Interviewer: The target is the addiction module toxin RelE from Candidatus Woesearchaeota: MVYFTDIQPTEHYLKEHEKDVTWDKVVEIIFTTKDPRKKGNRFEIEKHGYYVLFEIKNKVLYVINAKKL

The starting nanobody, numbered sequentially along its chain, is: QVQLQESGGGLVQAGGSLRLSCAASGYSVSSLIFGWYRQAPGKEREFVAAIIGRGTKGYADSVKGRFTISRDNAKNTVYLQMNSLKPEDTAVYYCAAKKGIFDSTIYWGQGTQVTVSS

Here is the predicted structure of the unmutated complex.
Amino acid sequence: MVYFTDIQPTEHYLKEHEKDVTWDKVVEIIFTTKDPRKKGNRFEIEKHGYYVLFEIKNKVLYVINAKKL
Amino acid sequence: QVQLQESGGGLVQAGGSLRLSCAASGYSVSSLIFGWYRQAPGKEREFVAAIIGRGTKGYADSVKGRFTISRDNAKNTVYLQMNSLKPEDTAVYYCAAKKGIFDSTIYWGQGTQVTVSS
Repeated sequence: MVYFTDIQPTEHYLKEHEKDVTWDKVVEIIFTTKDPRKKGNRFEIEKHGYYVLFEIKNKVLYVINAKKL
Repeated sequence: QVQLQESGGGLVQAGGSLRLSCAASGYSVSSLIFGWYRQAPGKEREFVAAIIGRGTKGYADSVKGRFTISRDNAKNTVYLQMNSLKPEDTAVYYCAAKKGIFDSTIYWGQGTQVTVSS
């Protein structure tokens, strides 16, 4: 049985960025995005005036940063 | 090939509730990433809710606190519980699935009409 990929906030996102871009908005942005930009071992999305930075480890997407642009 | 069939739409008075179902075939719902979209006449299709992975959920601001997305892996079905319905919730509701979180292909159901009268 293959385990499902999940999305998790990082502690840094929760402490520093959740007040600026809510988790619900982050999930929406990730779900609606087709082709995040790969940057080294991380990925970034710029969409509808928002920026999201994340990494994937062990089949889990970890959100590091989110900002309004 | 993923196939999705919505059901549960209908006419309801403002303040009422409906539960939409999305039955999936061709893939396990535990292996897919699901969302609900809606489209009102004359408007673009808009995001409503998503369920990702083992249960991470996200909601559009306009429905947060009123709508709940859920998944039943045993029935291979995703649900949208809609409470405290408003006339502005009137739309055709579509179930959507993705095989990978960033795949460009979205599998759509045929849609189910929800009409909320005042």

Designer: All structures and outcomes here come from computational predictions of the interface, not from measurements.

Interviewer: What does G53->V do in the binder's CDR2?

Designer: This mutant is a poorer predicted binder, so the starting design remains the running best. Glycine makes a backbone-to-backbone hydrogen bond with target T5. Valine rests against T5 without that bond, and binder I52 loses target F31. New contacts appear elsewhere, but apparently cannot make up for the disturbed pairing.

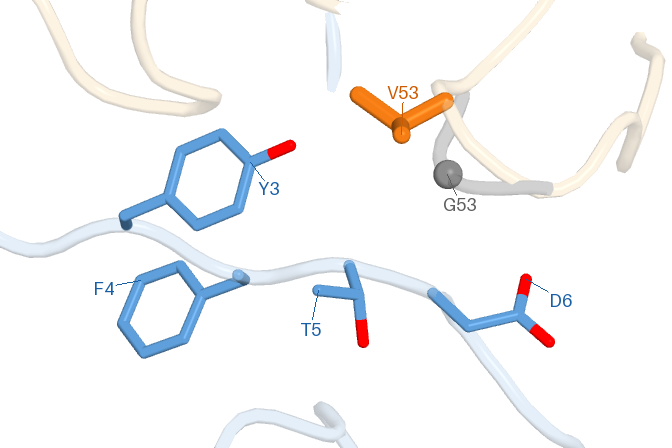
G53->V beside target Y3, F4, T5 and D6, with the old side chain gray, the new one orange and target residues blue. Dashes in these pictures mark polar contacts in a single prediction; the text goes by what most predictions agree on, which may be fewer bonds.

Interviewer: And K99->R, in CDR3?

Designer: Predicted binding is about the same, and lysine stays. It has no stable partner, while arginine keeps the positive charge and only grazes target Y3.

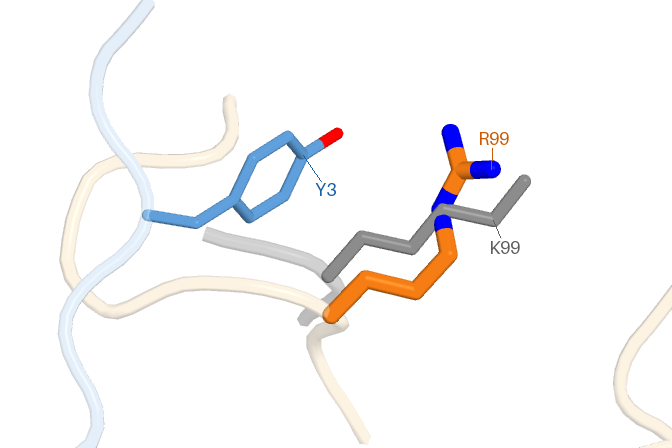
K99->R with target Y3.

Interviewer: What about S30->K, in CDR1?

Designer: It is expected to be neither a stronger nor a weaker binder, so it is left out. Serine just brushes target F4 and lysine finds no lasting contact, suggesting a peripheral position.

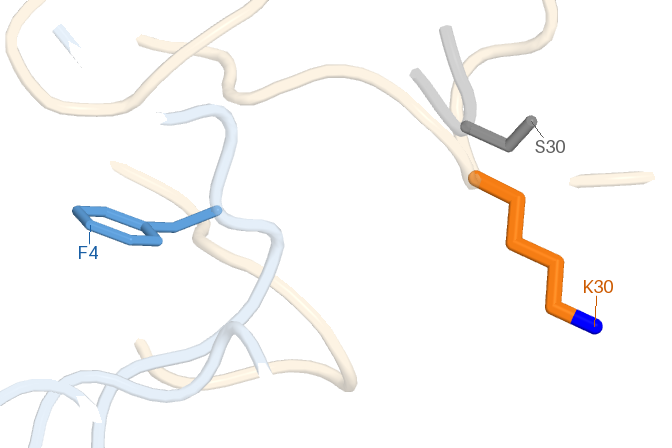
S30->K with target F4.

Interviewer: Suppose V29->I and S31->M in CDR1 come with G58->Y and Y59->N in CDR2.

Designer: That gives a far poorer predicted binder, and all four are dropped. In the running best, binder G58 lies lightly against target D24 and V27, and the backbone of binder Y59 hydrogen-bonds to D24. A tyrosine at 58 might crowd that helix, but the mutant cannot be placed reliably on the target, and no single mutation can be blamed.

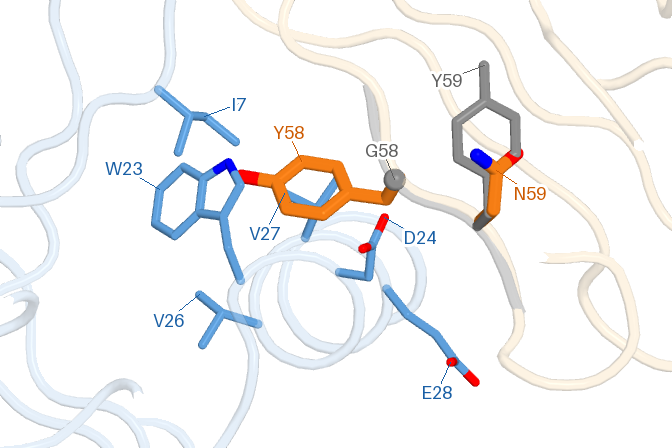
G58->Y and Y59->N laid onto the earlier design's pose, near target W23, D24, V27 and E28.

Interviewer: How do L32->I and F34->V in CDR1, K57->R in CDR2 and I101->S in CDR3 fare together?

Designer: The mutant is expected to be a weaker binder and is set aside. Contacts at the first three positions hardly change. Binder 101 leaves target I30 for M1, and binder I52 and S104 lose their contacts with target F31 and K34, respectively. Lost hydrophobic packing may outweigh gains such as a backbone bond from binder G100 to target F4, though the mutations' effects cannot be separated.

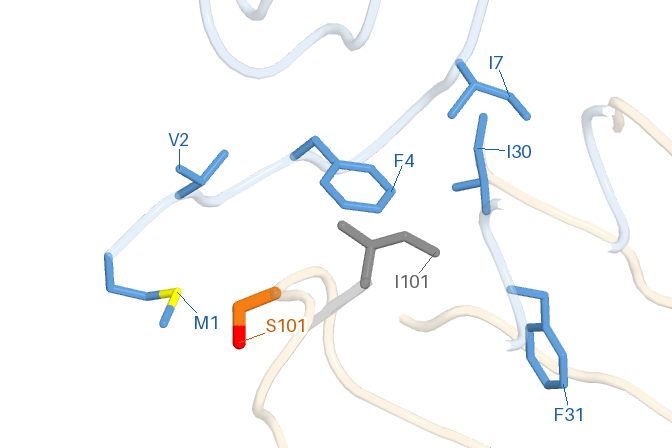
I101->S with target M1, F4, I30 and F31.

Interviewer: What happens with D103->W in CDR3?

Designer: It is a better predicted binder and becomes the running best. Aspartate only skims target K34. Tryptophan lies against target D35, P36 and F43, while its backbone hydrogen-bonds to that of K34. The broad ring probably suits the nonpolar proline and phenylalanine, offsetting contacts lost by binder I101 and S104.

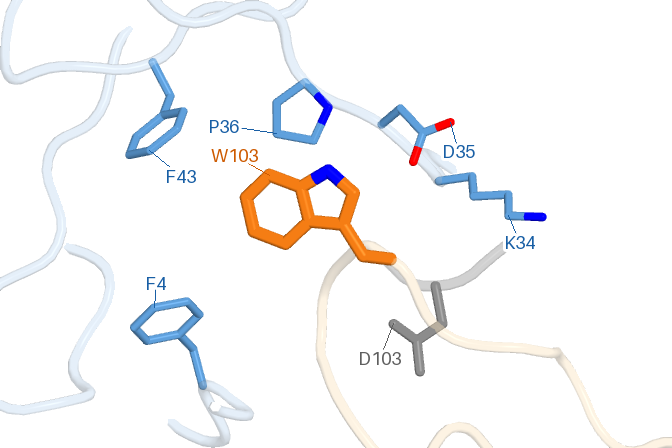
D103->W with target K34, D35, P36 and F43.

Interviewer: And G55->S in CDR2, with K99->R, T105->S and I106->F in CDR3?

Designer: This combination is expected to be a stronger binder, and all four carry forward. Binder F106 reaches target F31, where isoleucine had no stable contact, and binder T56 regains a hydrogen bond to target D6. Neither serine engages the target, and R99 touches target Y3 less than lysine did. The aromatic contact could help, but this mutant does not isolate it.

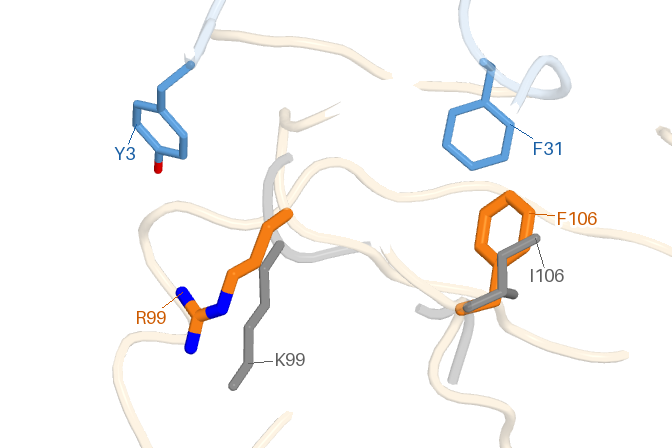
K99->R and I106->F with target Y3 and F31.

Interviewer: What does G53->P do in CDR2?

Designer: It makes a much poorer predicted binder, so glycine stays. Like valine, proline touches target T5 but loses the backbone bond, and binder I52 again loses target F31. Proline has no amide hydrogen and restricts the backbone. Both replacements suggest that the pairing depends on glycine's small size or flexibility.

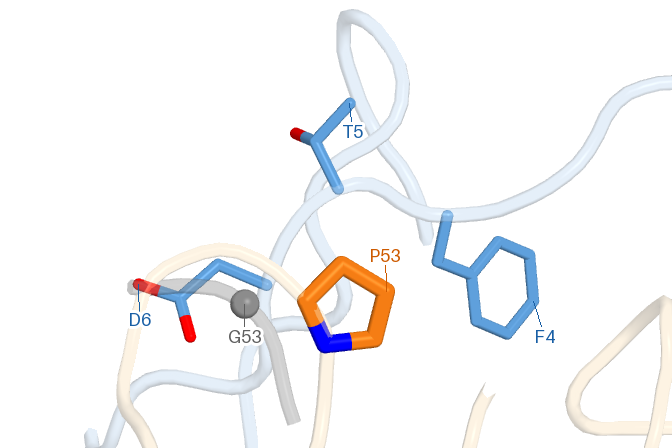
G53->P with target F4, T5 and D6.

Interviewer: How about F102->L, in CDR3?

Designer: The mutant is a comparable predicted binder, and phenylalanine is retained. Its ring contacts target F4, K34, P36, F54 and L61. Leucine trades K34 and L61 for target F43 and I56, and binder W103 loses its backbone bond to K34. Leucine seems to cover this largely hydrophobic patch adequately.

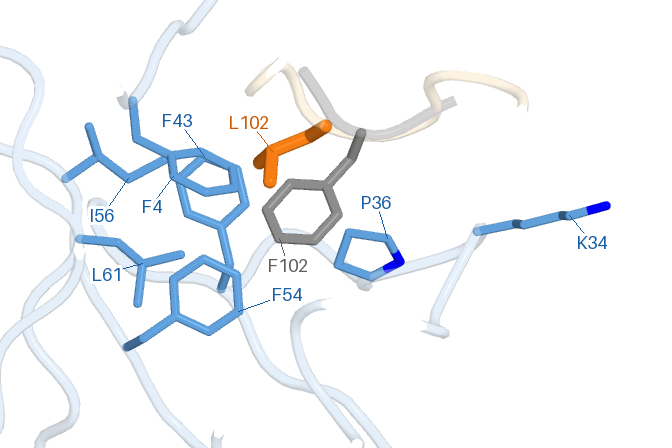
F102->L with target F4, P36, F43, F54, I56 and L61.

Interviewer: And I52->F, in CDR2?

Designer: A better predicted binder results, and it takes over as the running best. Isoleucine already meets target D6, I7 and F31. Phenylalanine keeps those and adds target F4, V27 and I30, so the larger ring probably fills the nonpolar space between strand and helix more completely.

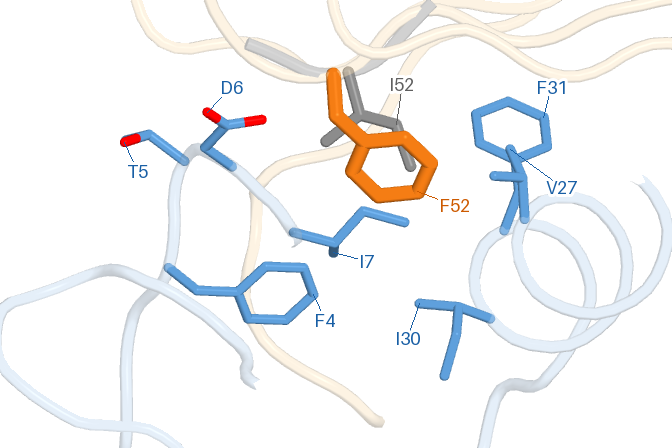
I52->F with target F4, D6, I7, V27, I30 and F31.

Interviewer: What if F52->I, K57->L and Y59->I in CDR2 accompany I101->V in CDR3?

Designer: That is expected to be a far weaker binder, and none is kept. Binder 52 loses target F4, I30 and F31, while the other three positions retain their contacts, including the backbone bond from 59 to target D24. Removing the ring probably contributes, but the other mutations may share in so large a drop.

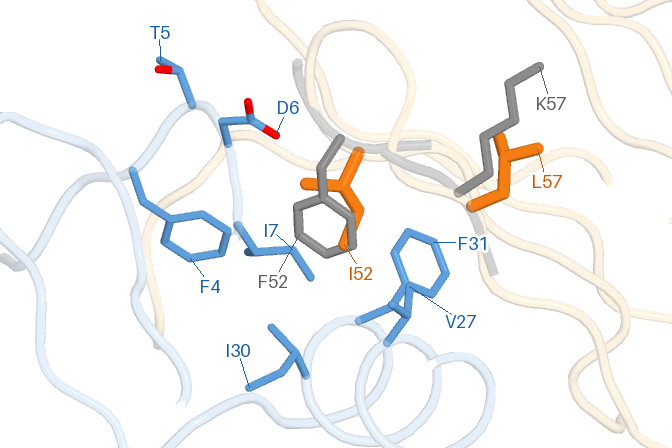
F52->I and K57->L with target F4, I7, V27, I30 and F31.

Interviewer: How does T56->P fare in CDR2?

Designer: It is a poorer predicted binder, so threonine stays. Threonine hydrogen-bonds to target D6 and the backbone of target I7, and leans on target W23. Proline still touches D6 and I7 but loses both bonds and W23. This strand appears to favor a hydrogen-bonding partner over packing alone.

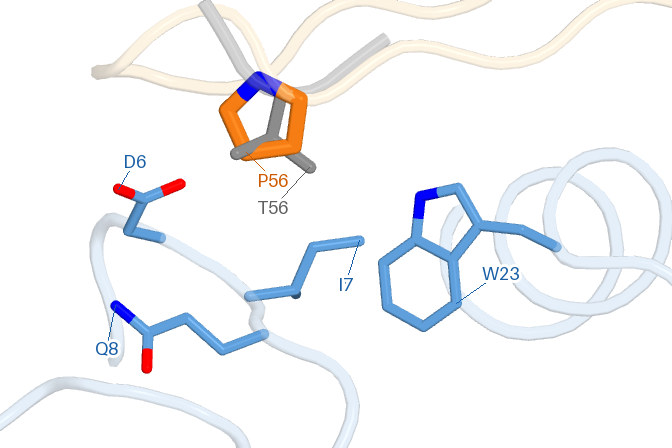
T56->P with target D6, I7, Q8 and W23.

Interviewer: And G58->A, in the same loop?

Designer: The mutant is expected to be a much weaker binder and is discarded. Alanine presses against target D24 and V27, which glycine only grazes. Meanwhile, binder Y59 loses its backbone bond to D24, and framework F47 loses target T32. Even one methyl group seems to prevent a close fit against the helix.

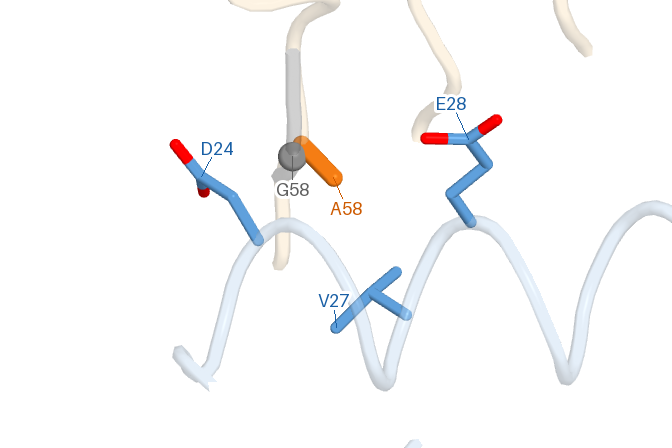
G58->A with target D24, V27 and E28.

Interviewer: What comes of I101->Y, in CDR3?

Designer: Predicted binding is essentially unchanged, and isoleucine remains. Either side chain sits against target M1 and Y3, so the ring and hydroxyl find no new partner.

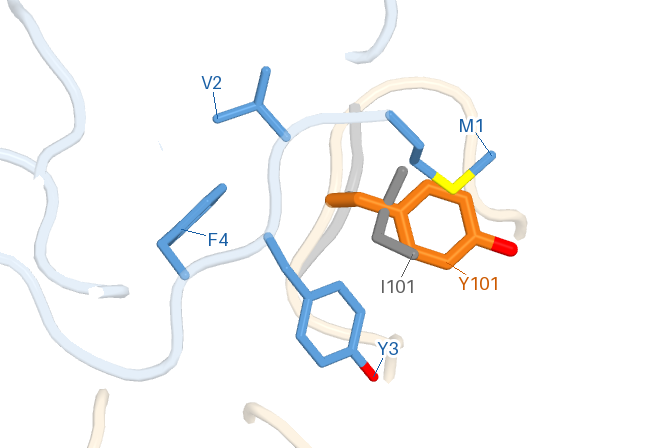
I101->Y with target M1, V2, Y3 and F4.

Interviewer: What about reverting F106->I in CDR3?

Designer: It is neither a better nor a poorer predicted binder, and F106 stays. Isoleucine gives up target F31, but binder A96 and K98 now contact that ring and may compensate. This casts doubt on crediting F106 alone for the earlier combined gain.

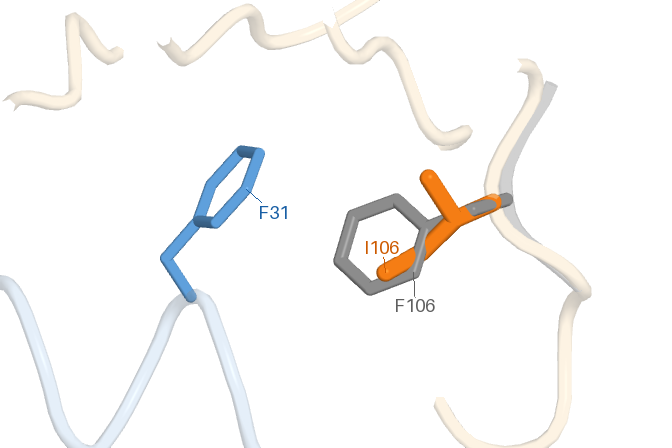
F106->I with target F31.

Interviewer: And L32->F, in CDR1?

Designer: This one is expected to be a stronger binder and becomes the running best. Neither side chain has a lasting target contact, so direct contacts do not explain it. Elsewhere, binder Y37 gains target T32, binder R99 settles against target Y3, and binder S105 hydrogen-bonds to target K34. The ring may act indirectly by adjusting the binder's loops.

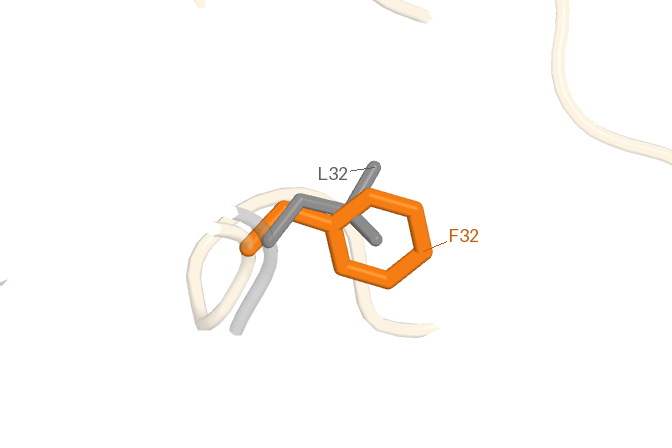
L32->F, with no target residue close enough to be drawn.

Interviewer: What does F102->I do in CDR3?

Designer: It yields a poorer predicted binder, so phenylalanine stays. Isoleucine gains target F43 and I56 but loses target F4, K34 and L61, while binder S31 and R99 lose their hold on target Y3. Binder W103's backbone bond also goes, though leucine lost that without a net cost. Leucine kept F4, so isoleucine's branching near the backbone may fit less well, although the two mutants have different backgrounds.

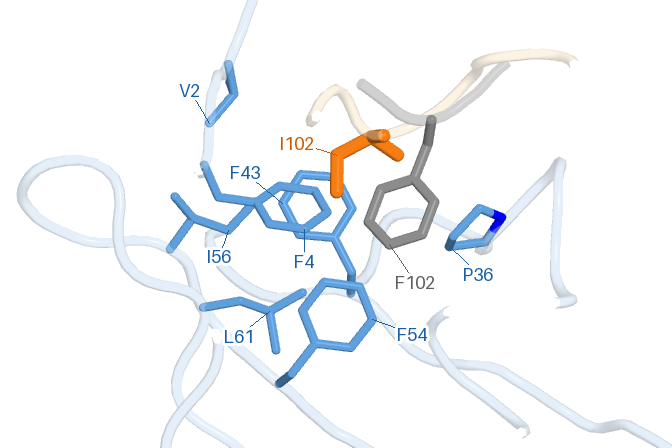
F102->I with target F4, P36, F43, F54, I56 and L61.

Interviewer: Which design is best overall?

Designer: The one carrying L32->F, I52->F, G55->S, K99->R, D103->W, T105->S and I106->F. It is a far better predicted binder than the start, with a confidently modelled interface. Its sequence is: QVQLQESGGGLVQAGGSLRLSCAASGYSVSSFIFGWYRQAPGKEREFVAAIFGRSTKGYADSVKGRFTISRDNAKNTVYLQMNSLKPEDTAVYYCAAKRGIFWSSFYWGQGTQVTVSS

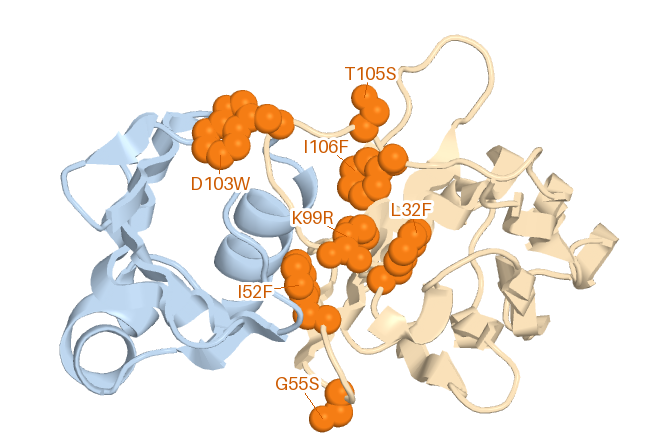
The final complex, with the target pale blue, the binder pale orange and side chains that differ from the start as orange spheres.

Interviewer: So what does this target want from a binder?

Designer: The predictions favor large hydrophobic side chains where there is room. Binder F52 spans the target's strand and helix, W103 covers target P36 and F43, and phenylalanine or leucine at 102 reaches target F4 and F54. Binder I33, Y37, F47 and A50 surround target F31, and phenylalanine at binder 32 seems to help indirectly.

They also favor keeping CDR2's close fit and hydrogen bonds: binder G53 paired with target T5, binder T56 bonded to target D6, and binder G58 leaving room for its neighbor Y59 to bond to target D24, which also forms a salt bridge with framework K64. The single mutations at binder 30, 99, 101 and 106 make little difference. The changes to avoid, according to the predictions, are added bulk at 53 or 58, proline at 53 or 56, and isoleucine at 102.